User: The target is the DUF4369 domain-containing protein from Phnomibacter ginsenosidimutans.

Target sequence: MKYILIIGLLLSCSKPTLTASDELLITSDKCFVKYSIYRIVEHPTDSLRFQASGIIDCNYSKEARHRIPVGKYLLVGETDGEIVNLSFEKHQSRFSLSI

Starting binder: MSREEYKERRREIFRETLEEILDAAIDEIAEELGISRKEAVELIINNFSKEDILELIEYYMDEERVKAHAKEILEIYLELLEEKLEEEEQ

Co-folded model of the target and the binder:
């Protein structure tokens, strides 16, 4: 049985140190928001590492929560046919962003 | 919007989100084990339980969302896995 170890590697190997209060809160008043969040890695050149993805379904909840560390990120989203690109820096263990 | 149109739109959005998550997971497994993308897809299909798949999805996606829609999410993810296997066999 090796697949438990594979899941553990995925969860551990890409894991920066997280505190219990690490949180990114995404909110929107728009319906059917899809988004992806990429960590911006600046060295040796600017590149993007997939960090998280989510949806907001207006009839379920206007909020989504992710556990991600402090850092620099790009959010790429789509809402009602419009593309949203937001770069942000999460300076604090808790951070919120409205899209 | 009708109830059926709403559910279809939601499923479409879930599918797009889950496809990105699946691609990321396949790439990470392939890289960590030094195997092809096809071999990584086969590993997931042949060896992951339903609980393992949901745990993998929860790594990238809001855990509360996954729990609330677990059955639908699992159905879509398994469909995507089969499609990915067919793509890699070309």
């Amino acid at each position: 049985m090796k697949y438990i170890l594979i899941i553990g590697l995925l969860l551990s190997c890409s894991k920066p140190t997280l505190t219990a209060s690490d949180e990114l809160l995404i909110t929107s008043d728009k319906c059917f928001v899809k988004y992806s969040i990429y960590r911006i890695v600046e060295h040796p050149t600017d590149s993007l590492r997939f960090q998280a993805s989510g949806i907001i379904d207006c009839n379920y909840s206007k909020e989504a929560r992710h556990r991600i560390p402090v850092g620099k990120y790009l959010l790429v989203g789509e809402t009602d046919g419009e593309i949203v690109n937001l770069s942000f820096e999460k300076h604090q263990s808790r951070f919120s962003l409205s899209i | 919007m009708s109830r059926e149109e709403y559910k279809e739109r939601r499923r479409e959005i879930f599918r797009e989100t889950l496809e990105e998550i699946l691609d990321a997971a396949i790439d990470e497994i392939a890289e960590e084990l030094g195997i092809s993308r096809k071999e990584a897809v086969e590993l997931i299909i042949n060896n992951f339980s339903k609980e393992d798949i949901l745990e993998l999805i929860e790594y990238y996606m809001d855990e509360e969302r996954v729990k609330a829609h677990a059955k639908e999410i699992l159905e879509i993810y398994l469909e995507l896995l089969e499609e990915k296997l067919e793509e890699e066999e070309q």

Every structure and outcome here is predicted by a model, not measured.

The first candidate carries A24V and R65I. Binder A24 touches target F50, while binder R65 packs on target I55 and Y60 and hydrogen-bonds to the backbone of target I55 and E63. What are these mutations likely to do to binding?

Reply: Likely diminish it, so the starting design remains the reference. V24 still meets target F50, but I65 keeps only target Y60. Isoleucine cannot replace arginine's hydrogen bonds, a plausible cause, though A24V may contribute.

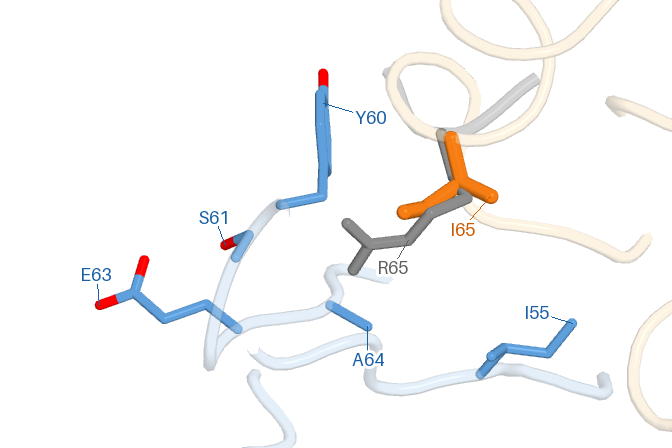
R65I appears with target I55, Y60 and E63, the old side chain gray, the new one orange and the target's residues blue. In every panel, a dashed line is a polar contact in that particular model; the text goes by what most predictions agree on, which may be fewer bonds.

User: Binder Y6 touches target F32, D57 and N59, hydrogen-bonding to D57, and binder I13 touches target F32, K34 and I55. Suppose Y6E and I13H were present. Would predicted binding be poorer?

Reply: Yes, poorer. E6 retains only target F32, and H13 loses target I55. Replacing a hydrogen-bond donor with a negative charge near target D57 may be the problem.

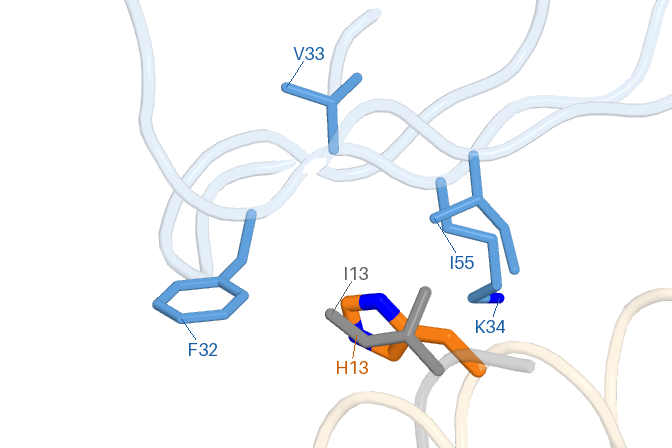
I13H is shown with target F32, K34 and I55.

User: Binder I21 rests on target F50 and S53. How would I21V fare?

Reply: Likely on par with the reference, which stays. Valine loses target S53 but keeps F50, apparently enough here.

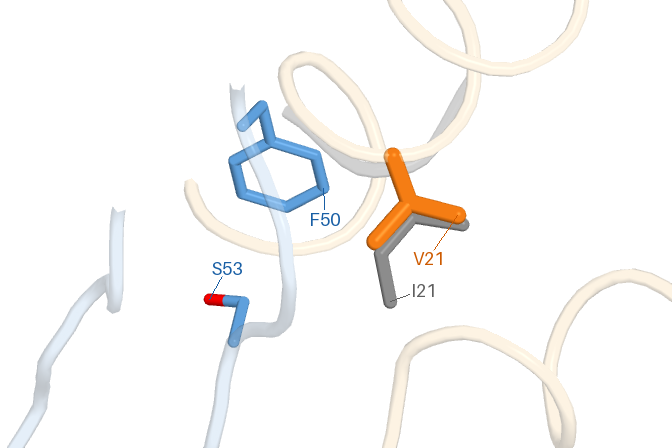
I21V is shown with target F50 and S53.

User: Binder R9 lies against target F32, and binder E28 against target L10. After R9P and E28K, is modelled binding more or less avid?

Reply: Less avid, it seems. K28 reaches target L11 and hydrogen-bonds to S14, but P9 has no steady contact, and binder Y6 loses target N59 and its hydrogen bond to D57. Proline may distort the first helix.

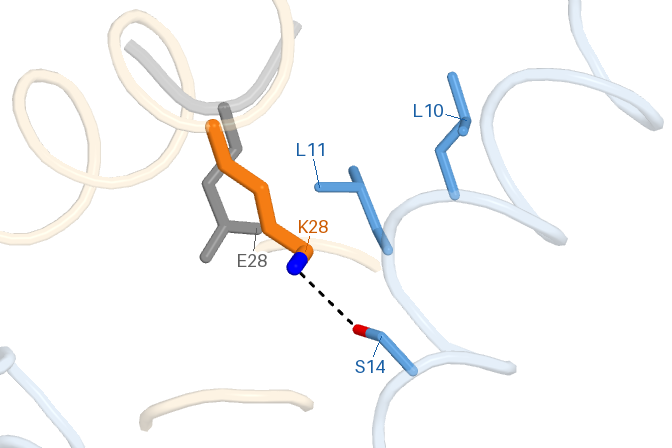
E28K is shown with target L10, L11 and S14.

User: In a binder loop, D62 touches target A64 and hydrogen-bonds to the backbone of target R65. Would D62S improve our hit?

Reply: No, it's a predicted setback. Serine only grazes the target, and binder R65 loses its bond to target E63. The shorter, neutral side chain probably anchors this loop less well.

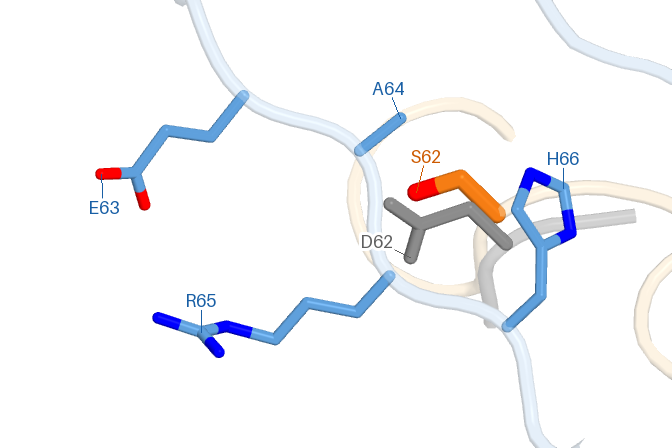
D62S is shown with target A64, R65 and H66.

User: Binder E64, in the fourth helix, only brushes target Y60. What's E64G likely to do to binding?

Reply: Likely enhance it, so this becomes the reference. Glycine adds no contact itself, but binder D62 now packs on target G54 and H66 and forms a backbone hydrogen bond with S53. Binder D62 and R65 lose their bonds to target R65 and E63, respectively, and binder T17 leaves target S53. Glycine's flexibility may let the adjoining loop resettle.

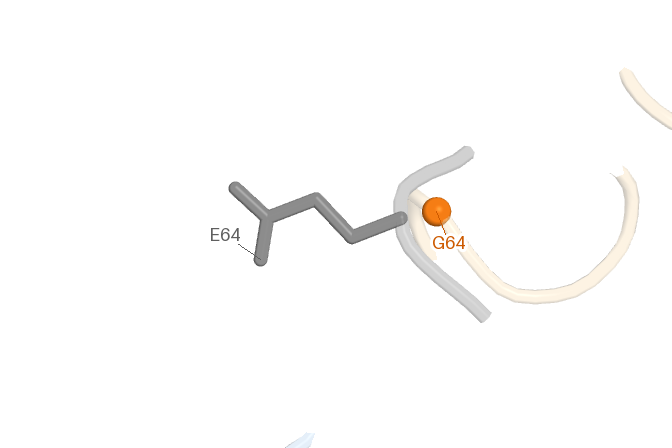
E64G is shown with no target residue close enough to draw.

User: Binder Y6 sits against target F32, D57 and N59, and binder A24 against target F50. With Y6A and A24P, would we expect a poorer binder?

Reply: Yes, a far poorer one, with no reliable predicted binding position. Losing the aromatic ring or placing proline within the first helix could each be responsible.

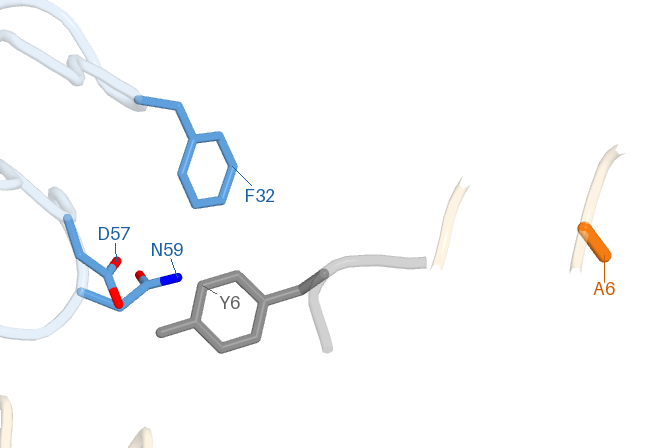
Y6A is laid onto the earlier design's pose beside target F32, D57 and N59.

User: Binder T17 touches target I55, while binder H69 has no steady contact. How would a candidate with T17V and H69F fare?

Reply: Likely better than the reference, which it replaces. V17 packs on target K34, S53 and G54, and F69 on target Y60, although binder M61 eases off target I55. Both mutations add nonpolar packing, and either could explain the gain.

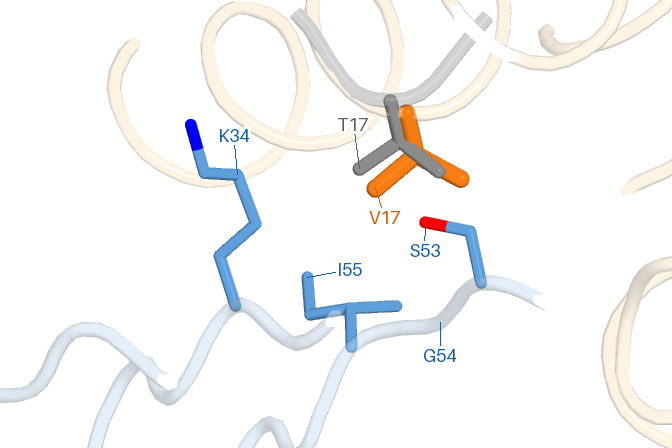
T17V is shown with target K34, S53, G54 and I55.

User: Binder E16 forms a salt bridge with target K34, near the like-charged target E78, and binder Y59 touches target L11. After E16Y and Y59I, is modelled binding more or less avid?

Reply: Much less avid, it seems, and the model cannot place the binder confidently. Tyrosine cannot make the salt bridge, and isoleucine replaces a flat ring with a branched side chain. Either might matter.

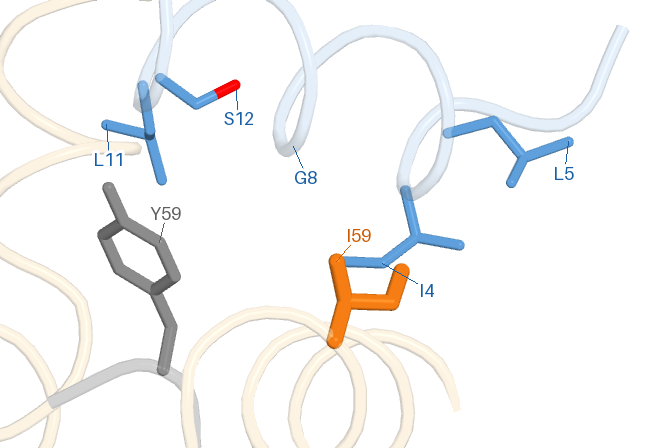
Y59I is laid onto the earlier design's pose beside target G8, L11 and S12.

User: Neither binder I26 nor L78 steadily touches the target. Would I26V with L78K improve our hit?

Reply: No, it's predicted to be a lateral change and isn't kept. Both positions stay off the interface, which probably explains it.

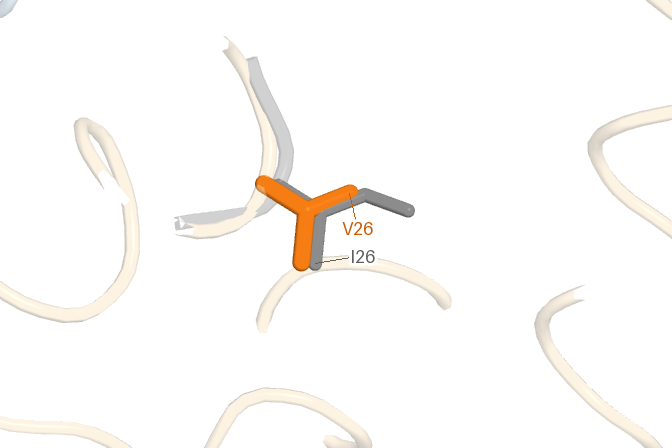
I26V is shown with no target residue within drawing range.

User: Back to binder Y59, which rests on target L11. What's Y59F likely to do to binding?

Reply: Likely nothing, so the reference stands. Phenylalanine keeps that contact, suggesting the hydroxyl is dispensable.

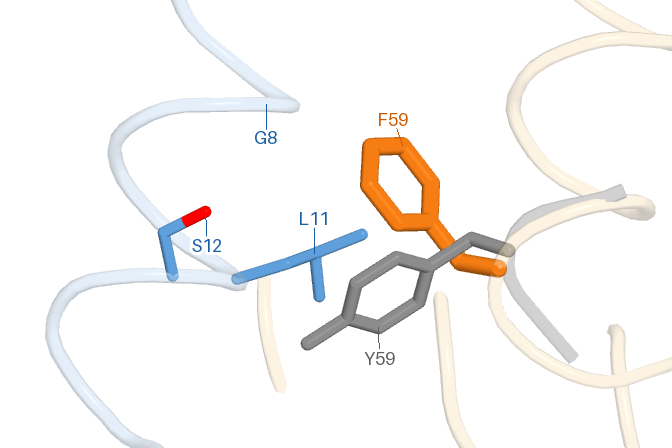
Y59F is shown with target G8, L11 and S12.

User: Binder M61, in the loop before the fourth helix, lightly touches target S53, I55 and H66. Suppose M61Q were present. Would predicted binding be poorer?

Reply: Yes, far poorer, with no dependable docked arrangement. Such light contacts don't explain that. Perhaps nonpolar methionine supports the loop's shape in a way polar glutamine cannot.

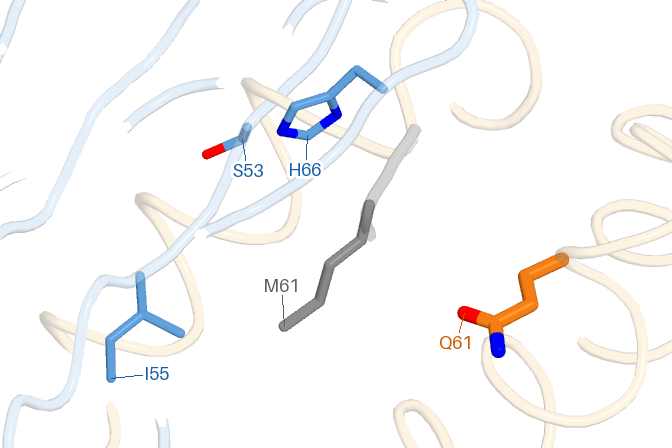
M61Q is laid onto the earlier design's pose beside target S53, I55 and H66.

User: Binder E32, late in the first helix, skims target C13. How would E32I fare?

Reply: Likely on par with the reference, which stays. Isoleucine packs on target L10, but this nonpolar contact apparently adds little.

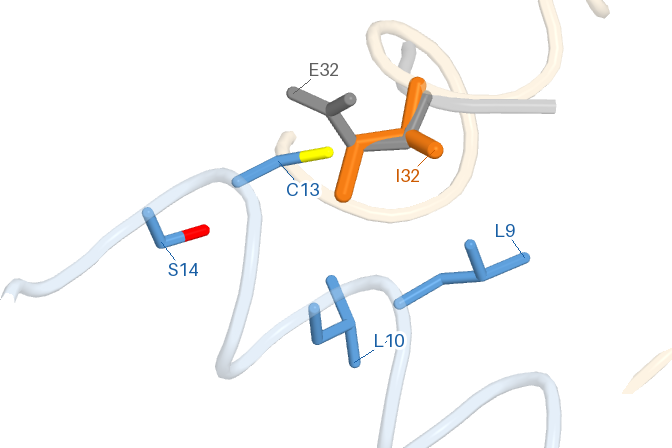
E32I is shown with target L10 and C13.

User: Binder M1 touches target F32, and binder I21 touches target F50. After M1E and I21A, is modelled binding more or less avid?

Reply: Apparently neither, so neither mutation is kept. E1 loses its contact, while A21 still reaches target F50. Binder R10 gains target F32 and a salt bridge with D57, and binder V17 a backbone hydrogen bond to target S53, possibly compensating.

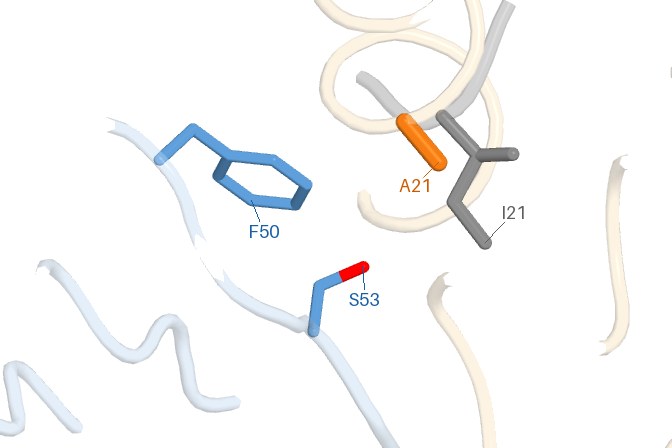
I21A is shown with target F50 and S53.

User: Binder I13 packs on target F32, K34 and I55, whereas binder E55 has no steady contact. Would I13Q with E55K improve our hit?

Reply: No, the prediction is a lateral change, and the reference stays. Q13 keeps only target F32, K55 remains uninvolved, and binder V17 loses target K34. This tolerance hints that Y6E, more than I13H, hurt the earlier candidate.

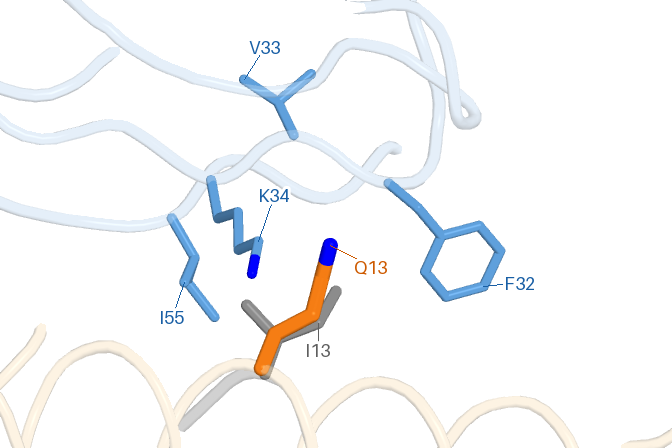
I13Q is shown with target F32, K34 and I55.

User: Binder L43 touches target Y3, and binder D52 touches target I4. What are L43Y and D52E likely to do to binding?

Reply: Likely nothing, and they aren't carried forward. Y43 loses steady contact and E52 only grazes target Y3, suggesting these contacts with the target's N-terminal helix contribute little.

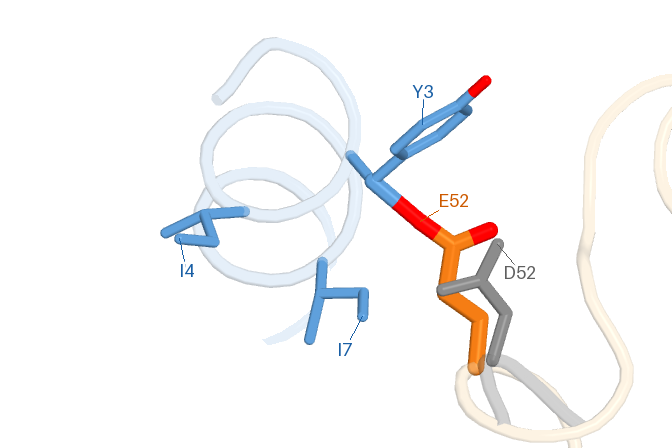
D52E is shown with target Y3, I4 and I7.

User: Binder R9 lies on target F32, and binder L33 brushes target L10. With R9P and L33T, would we expect a poorer binder?

Reply: Yes, a far poorer one. Neither new residue holds a contact, binder M1 leaves target F32, and binder Y6 stops packing on target D57. Both R9P candidates disturb this patch, implicating proline, though neither tests it alone.

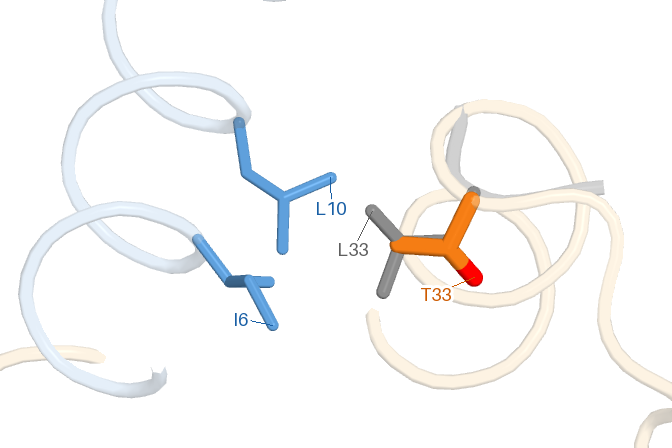
L33T is shown with target I6 and L10.

User: How would Y59H fare, given binder Y59's contact with target L11?

Reply: Likely on par with the reference, which stays. Histidine gives up target L11 and only skims S14, K15 and Q51, so that packing seems optional. The earlier drop with Y59I may therefore reflect E16Y, or a need for a ring here.

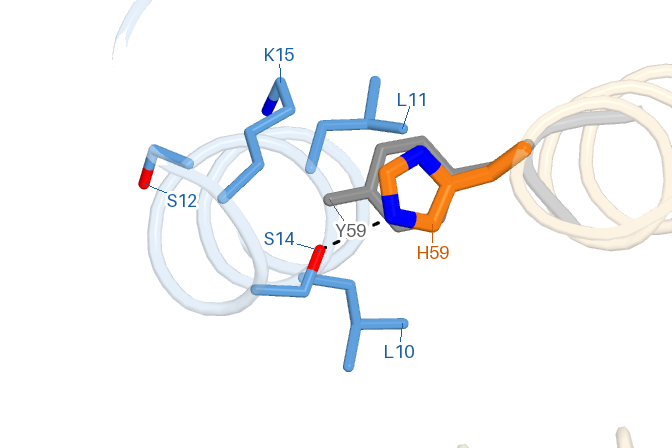
Y59H is shown with target L11, S14 and K15.

User: After R9K, where binder R9 packs on target F32, is modelled binding more or less avid?

Reply: Apparently neither, so the reference stands. Lysine keeps the contact, probably because it shares arginine's long, helix-friendly side chain.

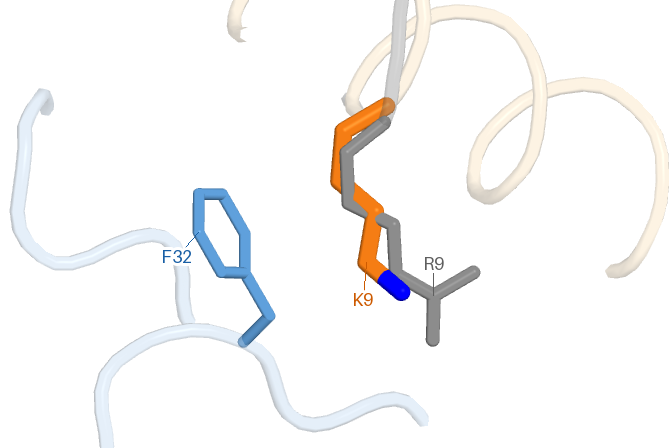
R9K is shown with target F32.

User: Which design is best overall, and what does this target want?

Reply: The best carries T17V, E64G and H69F, and is predicted to bind far better than the starting design.

Final binder: MSREEYKERRREIFREVLEEILDAAIDEIAEELGISRKEAVELIINNFSKEDILELIEYYMDEGRVKAFAKEILEIYLELLEEKLEEEEQ

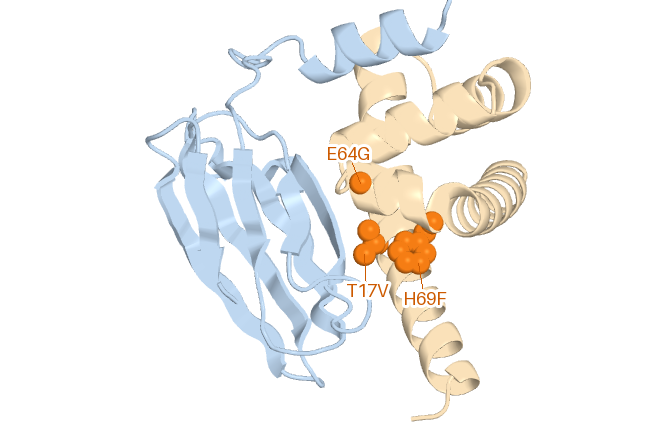
The final complex shows the target in pale blue and the binder in pale orange, with side chains that differ from the start as orange spheres.

The predictions favor an unbroken first helix lying across the target's strands. Binder Y6 supplies a ring for target F32 and a hydrogen bond to D57. Binder E16 pairs with target K34, and nonpolar V17 packs beside it. Binder E20 hydrogen-bonds to target S36 and Y38, though it is never varied.

They also favor binder M61, D62 and flexible G64 around the loop where binder Y60 bonds to the backbone of target S53. Binder R65 donates hydrogen bonds to the target's backbone and, with aromatic F69, packs on target Y60. The evidence for Y6, E16, V17, R65 and F69 comes only from paired mutations.

Binder positions 13, 21, 32, 43 and 52 appear tolerant, position 9 accepts lysine, and position 59 accepts other rings. The predictions argue against glutamine at 61 and serine at 62 and, less directly, against proline in the first helix or removing the polar bonds made by binder Y6, E16 and R65.